# Substitutions in a minibinder against an actinomycete metal-binding protein

A methionine on one of the target's helices lay at the heart of the binding site, offering a flexible, nonpolar side chain close to an exposed strand edge. The target was a metal-binding protein from Actinomycetota, and the binder an 85-residue minibinder. All structures and changes in binding described here were predicted by computation, and none was measured.

Target sequence: MTCPCGHDEHRVPTTRDEIVAAMGLRNRLGDLLETVADDSSKWMSVMRCRECGRYWADDSLDSGHATLMFVYPIETGDPQAWLAQAQNVWA

Starting binder sequence: QSIDEVGLLVAVEIAKDKYGDKIAEKDLELASKYFDTKNGSEQLSDNKWIVYLVSKKYGLLFAIILERDKKGEYKASADVYDLNQ

Structure prediction before any mutation:
């Protein structure tokens, strides 16, 4: 059964164009993802899909006008531990 | 600073990767006619809006979700479409 979140269909962005696509993905997934861990010092969180339970990073890029938020799939057994070691993909 | 202005500046930031520092506010306009909204934006909840903008010069449509926190700072996400595709 394929989850509506499409966890297997997406990857960590490595270019600004891919980050823009991941912003669009964040908009489309919306409330399907729920925050389960937050690190405001990095403007990052980990979210879990309400349907399949798989995890996503909610990452950020500071534009100076707003914080640009985007998502990508992650695999972890411990969202808090993952988040503690994580770095913004676009620093 | 209005929600439309915040959305406009975010759209400029998003477009910079493809068009460099030459893209500016004057290259974007609210997309009211494309989404049947009166001013190109719509309030989705108490602290959340969507702003629609078009760059006719570059053929882009932006759908920008803005969420405002208690401090008045905005988080943004966007869909971007190529109008020529």
């Amino acid at each position: 059964m394929t989850c509506p979140c499409g966890h297997d269909e997406h990857r960590v962005p490595t270019t600004r164009d891919e980050i823009v696509a991941a912003m669009g993905l964040r908009n489309r997934l919306g409330d399907l993802l729920e925050t389960v861990a937050d690190d405001s010092s990095k403007w990052m969180s980990v979210m879990r899909c309400r349907e399949c339970g798989r995890y996503w990073a909610d990452d950020s890029l500071d534009s100076g006008h707003a914080t640009l938020m985007f998502v990508y799939p992650i695999e972890t057994g411990d969202p808090q531990a993952w988040l503690a070691q994580a770095q913004n993909v676009w620093a | 600073q209005s929600i439309d202005e915040v959305g406009l500046l975010v759209a400029v930031e998003i477009a910079k990767d493809k068009y460099g520092d030459k893209i500016a506010e004057k290259d974007l306009e609210l997309a009211s006619k494309y989404f049947d909204t009166k001013n190109g934006s719509e309030q989705l909840s108490d602290n959340k809006w969507i702003v629609y903008l078009v760059s006719k010069k570059y053929g882009l449509l932006f759908a920008i979700i803005l969420e405002r926190d208690k401090k008045g700072e905005y988080k943004a996400s966007a869909d971007v479409y190529d109008l020529n595709q």

In the starting design, Ile14 on the binder's first helix rested against that methionine, Met23, and against target Val20. The binder's fourth strand ran alongside the target strand, with Tyr74 and Ala76 pairing their backbones with the stretch from target Thr67 to Met69. Each variant was made from the best design so far and compared with it.

## Lys18 to Tyr and Tyr74 to Gln

The first variant changed binder Lys18 to Tyr and Tyr74 to Gln, and its predicted affinity was lower. Lys18 had lain against target Asp17, while Tyr74 had contacted target Ala66 and made a backbone hydrogen bond with Thr67. The variant could not be placed reliably on the target. Losing either a positive charge beside an acid or an aromatic packing surface may have been responsible.

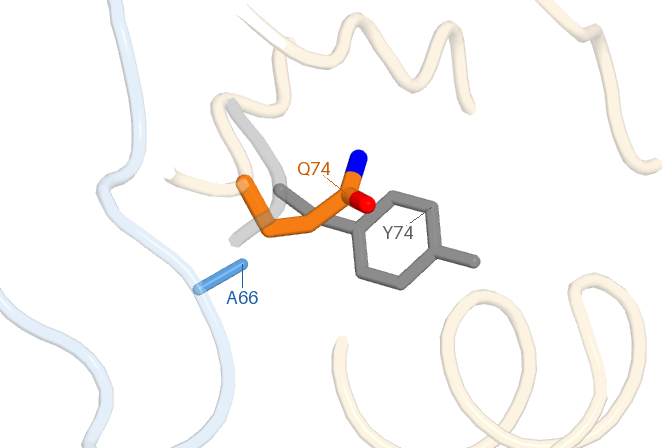
Binder Tyr74 to Gln beside target Ala66, with the old side chain in gray, the new one in orange and the target in blue. In every panel, a dashed line is a polar contact in that particular model; a bond that most other predictions lack is treated as absent in the text.

## Ile14 to Val and Ala76 to Ile

With Ile14 to Val and Ala76 to Ile, the binder was predicted to bind more weakly. The first substitution shortened the side chain that had met target Val20 and Met23, and the second added bulk where the backbone had paired with target Thr67 and Met69. No dependable structure emerged, and the two effects could not be separated.

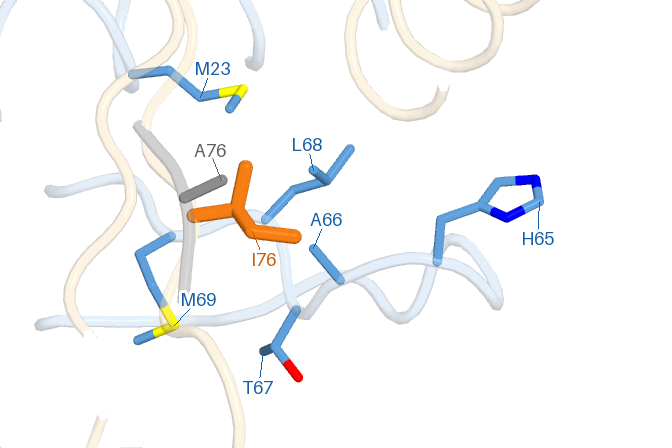
Binder Ala76 to Ile, overlaid on the earlier design's pose, with target Met23 and His65 through Met69.

## Glu13 to Phe and Ala76 to Val

Combining Glu13 to Phe with Ala76 to Val reduced predicted binding. Binder Glu13, on the first helix, had formed a salt bridge with target Arg16 and touched the loop residues Ser63 and His65. Phenylalanine cannot make that bridge, and valine may have crowded the paired strands, but the variant's position was too uncertain to test either idea.

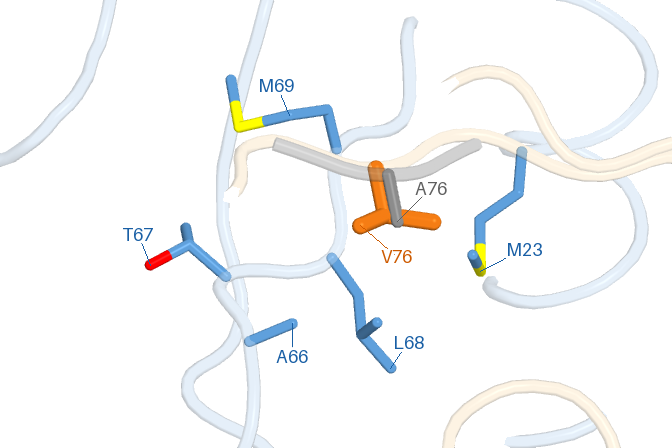
Binder Ala76 to Val with target Met23 and Ala66 through Met69.

## Glu13 to Ser and Lys18 to Ile

A variant carrying Glu13 to Ser and Lys18 to Ile was predicted to bind worse. The original binder residues had faced opposite charges on the target, Arg16 and Asp17 respectively. The new contacts could not be established, although removing both charges plausibly weakened the electrostatic match between the two helices.

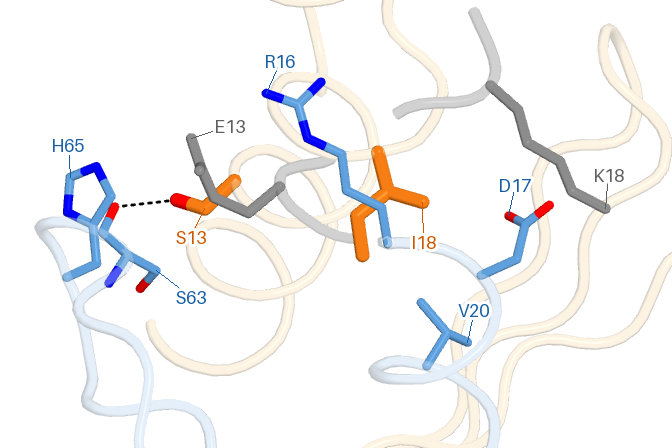
Binder Glu13 to Ser and Lys18 to Ile, with target Arg16, Asp17, Val20, Ser63 and His65.

## Ala76 to Gln

On its own, binder Ala76 to Gln was predicted to destabilize the complex. Alanine had engaged target Thr67 and Met69 through its backbone, whereas the glutamine variant had no well-defined binding mode. A longer side chain may have kept the strands from approaching closely enough to pair.

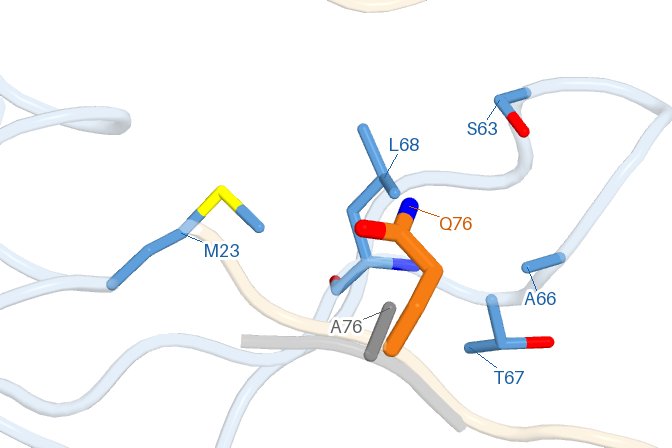
Binder Ala76 to Gln, superimposed on the earlier design's pose, with target Met23, Ser63 and Ala66 through Leu68.

## Ala78 to Gln

Predicted affinity was lower when binder Ala78 was changed to Gln. This alanine, further along the fourth strand, had shared a backbone hydrogen bond with target Gly24. Glycine lets a neighbouring chain come very close to a helix, so there was probably little room for glutamine, though no trustworthy model of the complex was obtained.

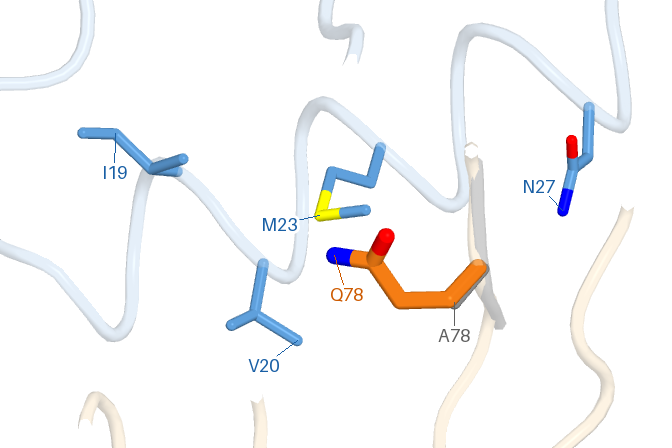
Binder Ala78 to Gln, laid onto the earlier design's pose, with target Ile19, Val20, Met23 and Asn27.

## Ala76 to Leu

The Ala76 to Leu variant was predicted to bind more weakly. Its placement was uncertain, leaving the pairing with target Thr67 and Met69 unconfirmed. Because nonpolar leucine and polar glutamine were each unfavorable alone, size seemed a likelier constraint than polarity at this binder position.

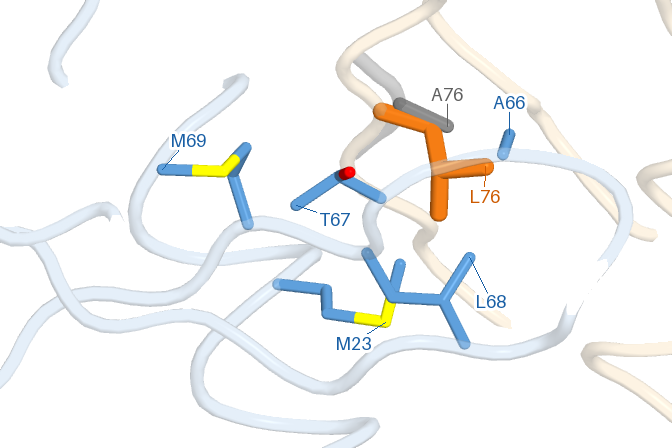
Binder Ala76 to Leu, overlaid on the earlier design's pose, with target Met23 and Ala66 through Met69.

## Leu9 to Lys and Ala78 to Pro

Together, Leu9 to Lys and Ala78 to Pro reduced predicted binding. Binder Leu9, on the first helix, had leaned on target His65. Proline lacks an amide hydrogen and fits poorly in a regular strand, so it could have disturbed the backbone bond to target Gly24. The new interface remained undefined, and the lysine may also have contributed.

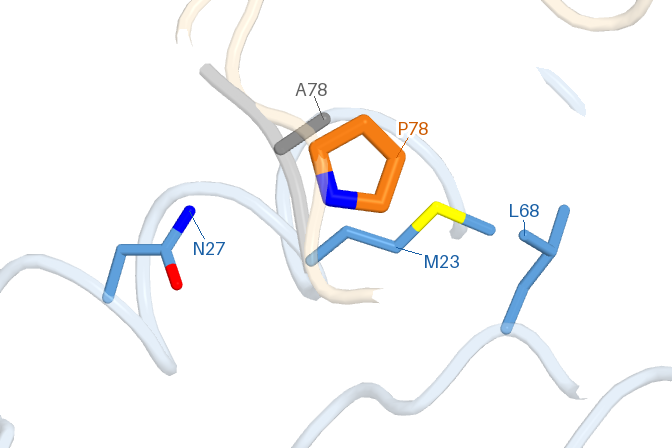
Binder Ala78 to Pro with target Met23, Asn27 and Leu68.

## Leu9 to His and Ala78 to Leu

Changing Leu9 to His and Ala78 to Leu was predicted to destabilize the complex. No reliable arrangement showed what became of the contacts with target His65 and Gly24. The result fitted a shortage of space at binder position 78, without isolating it as the cause.

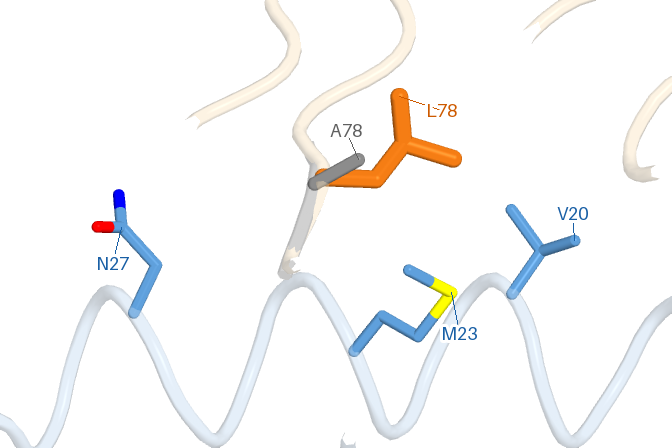
Binder Ala78 to Leu with target Val20, Met23 and Asn27.

## Asp69 to Asn

With Asp69 to Asn in its third strand, the binder was predicted to bind far more tightly. The aspartate had made no persistent contact with the target, and the asparagine only grazed target Trp43, so the contacts did not explain so large a gain. Removing a negative charge while keeping nearly the same shape may have eased an electrostatic penalty or steadied the binder's own fold. This variant became the best design so far.

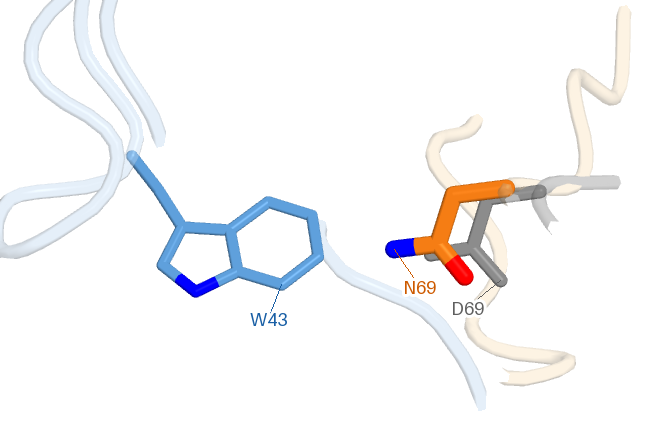
Binder Asp69 to Asn with target Trp43.

## Leu9 to Lys and Ala78 to Phe

When Leu9 to Lys and Ala78 to Phe were added to the Asn69 design, predicted affinity was much lower. The earlier contacts with target His65 and Gly24 could not be traced, as the binder had no clear position. A rigid ring would be hard to fit where the binder strand approached the target helix, although the effect of the lysine was again unresolved.

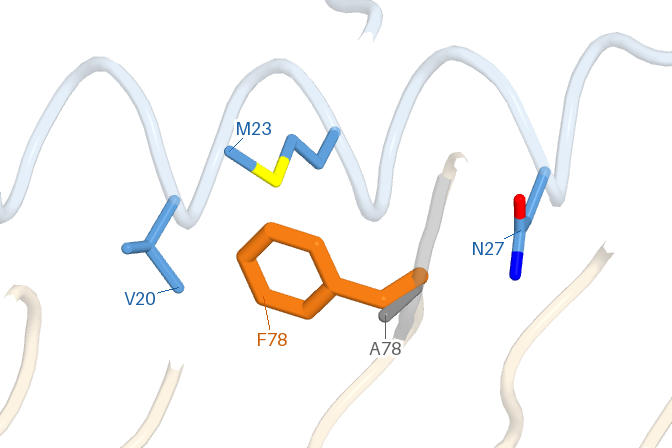
Binder Ala78 to Phe, superimposed on the earlier design's pose, with target Val20, Met23 and Asn27.

## Val10 to Ser

Predicted binding was reduced by Val10 to Ser in the binder's first helix. Valine had packed against target Leu68, whereas serine made only glancing contact with Leu68 and Ala66. Binder Ile14 also lost contact with target Val20. A small polar side chain apparently covered this nonpolar patch less well, and a new salt bridge between binder Lys48 and target Asp31 did not compensate.

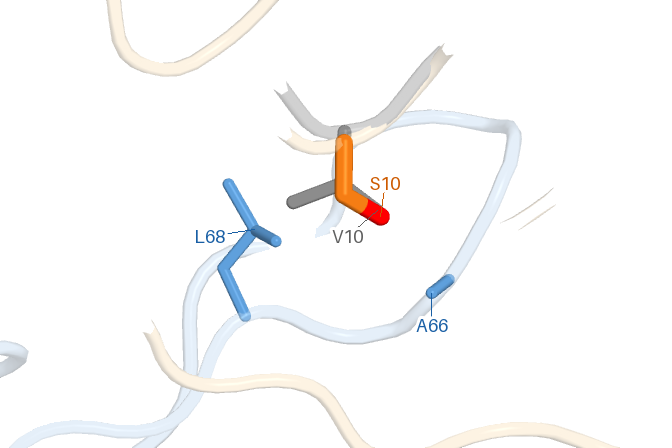
Binder Val10 to Ser with target Ala66 and Leu68.

## Lys75 to Arg

The binder was predicted to bind worse with Lys75 to Arg in its fourth strand. Both side chains lay against target Trp43 and Met69, but arginine also brought its positive charge close to target Arg26. Repulsion was the likely cost, illustrating how a substitution that conserves charge can still move it somewhere unfavorable.

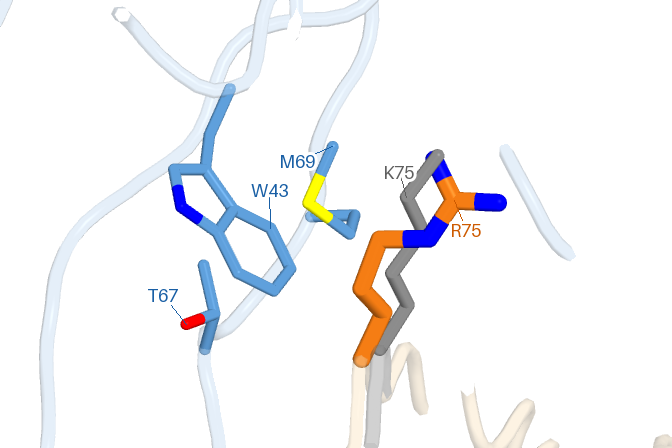
Binder Lys75 to Arg with target Trp43, Thr67 and Met69.

## Asp17 to Leu

Changing the binder's Asp17 to Leu improved predicted binding. In the best design so far, this first-helix aspartate had rested against target Arg16 and formed a salt bridge with it. Leucine instead met target Val20. Binder Lys18 also reached Val20, and binder Ile14 gained a contact with target Leu68 as binder Val10 lost its own.

Covering nonpolar surface seemed to be worth more than the salt bridge, whose benefit would be partly offset by stripping water from the charges. The aspartate had also lain near the target's own Asp17 in the starting model, so relief of repulsion may have helped. Leu17 was carried forward with Asn69.

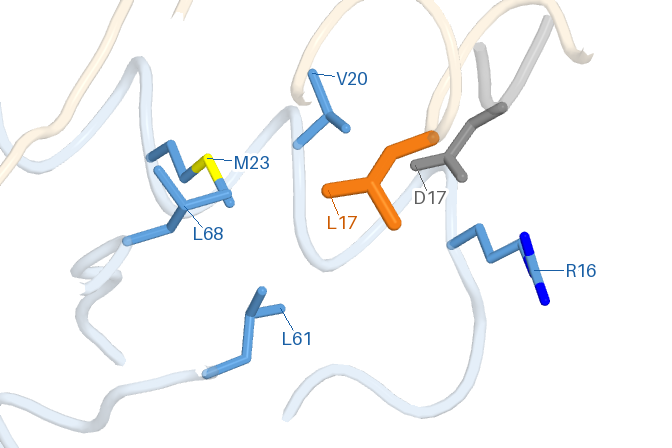
Binder Asp17 to Leu with target Arg16, Val20, Met23, Leu61 and Leu68.

## Asp79 to Thr and Val80 to Ile

Predicted affinity was higher with Asp79 to Thr and Val80 to Ile, both in the binder's fourth strand. Asp79 had touched target Gly24 and formed a salt bridge with Arg28, while threonine hydrogen-bonded to target Asn27. Val80 had no lasting contact in the best design so far, but the longer isoleucine reached target Val20. Nearby, binder Ser77 ceased to pack against target Arg26.

Both new residues are beta-branched and suit a strand. The gain could have come from that preference, the hydrogen bond or the added packing, and neither substitution was tested alone. Both were retained.

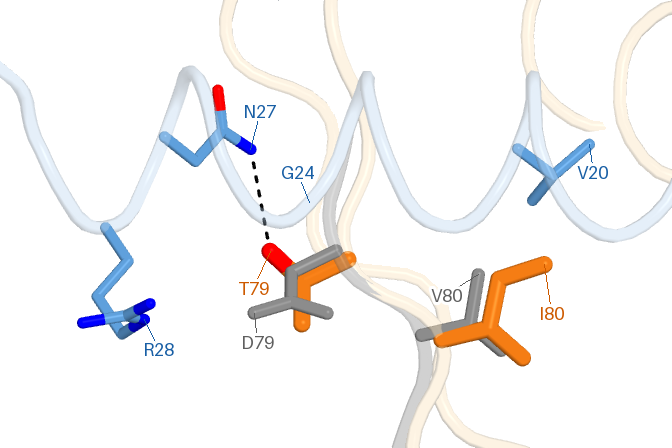
Binder Asp79 to Thr and Val80 to Ile, with target Val20, Gly24, Asn27 and Arg28.

## Glu13 to Phe

As a single substitution, binder Glu13 to Phe was predicted to destabilize the complex. By this stage the glutamate contacted only target Ser63. Phenylalanine kept that contact and added target Leu61 and Leu68, while binder Val10 regained Leu68. The extra packing did not account for the outcome. The ring may have fitted awkwardly, or the negative charge may have been useful at longer range.

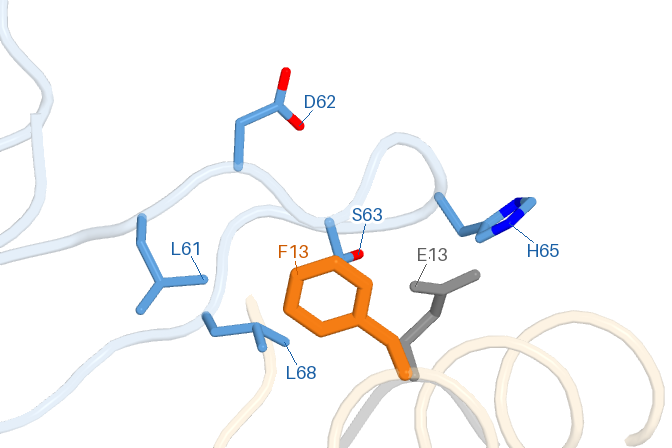
Binder Glu13 to Phe with target Leu61, Asp62, Ser63, His65 and Leu68.

## Ser77 to Leu

The Ser77 to Leu variant was predicted to bind far more weakly. Binder Ser77 had sat against target Met23 and hydrogen-bonded to both Arg26 and the backbone of Met69, linking the target's helix and strand. Leucine merely rested against Arg26. Binder Ile14 lost target Met23 and binder Ile65 lost target Asn27, although binder Val10 gained target His65. Replacing the small hydroxyl group with bulky hydrocarbon removed the hydrogen bonds and probably pushed the neighbouring surfaces apart.

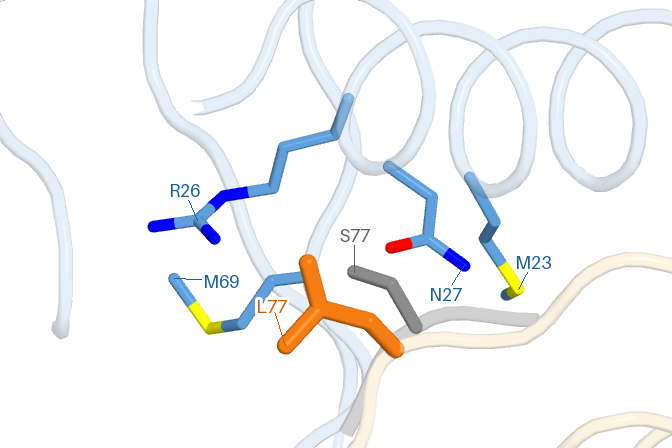
Binder Ser77 to Leu with target Met23, Arg26, Asn27 and Met69.

## The final design and the target's preferences

The best design overall combined Asp17 to Leu, Asp69 to Asn, Asp79 to Thr and Val80 to Ile. It was predicted to bind far better than the starting design, and its interface was modelled with confidence.

Final binder sequence: QSIDEVGLLVAVEIAKLKYGDKIAEKDLELASKYFDTKNGSEQLSDNKWIVYLVSKKYGLLFAIILERNKKGEYKASATIYDLNQ

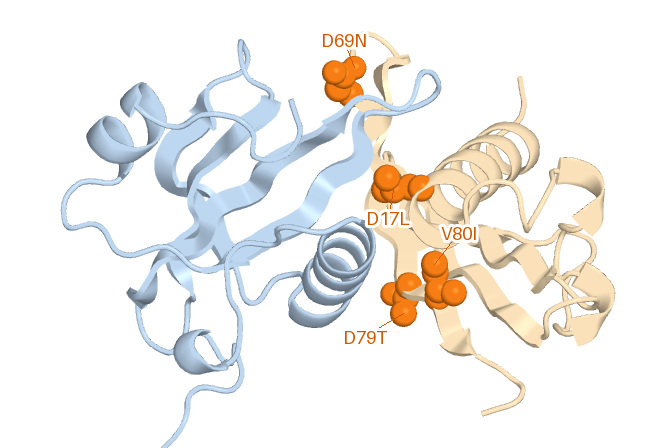
The final complex, with the target in pale blue, the binder in pale orange and the side chains that differ from the start as orange spheres.

The predictions favored a binder strand lying close against the target, with the backbones of Tyr74, Ala76 and Ala78 bonded to target Thr67, Met69 and Gly24. Its centre called for small side chains: alanine at binder positions 76 and 78, and a hydrogen-bonding serine at 77. On either side, lysine was preferred to arginine at 75, and Thr79 and Ile80 were favored as a pair, meeting target Asn27 and Val20. Neutral asparagine at binder position 69 gave the largest predicted gain, for reasons the contacts left open.

On the binder helix, the predictions favored nonpolar residues at positions 10, 14 and 17, toward the patch formed by target Val20, Met23 and Leu68, with glutamate kept at binder position 13. They argued against an aromatic ring at 13, a small polar residue at 10, aspartate at 17 or 69, a positive charge close to target Arg26 and, most consistently, added bulk at binder positions 76 to 78.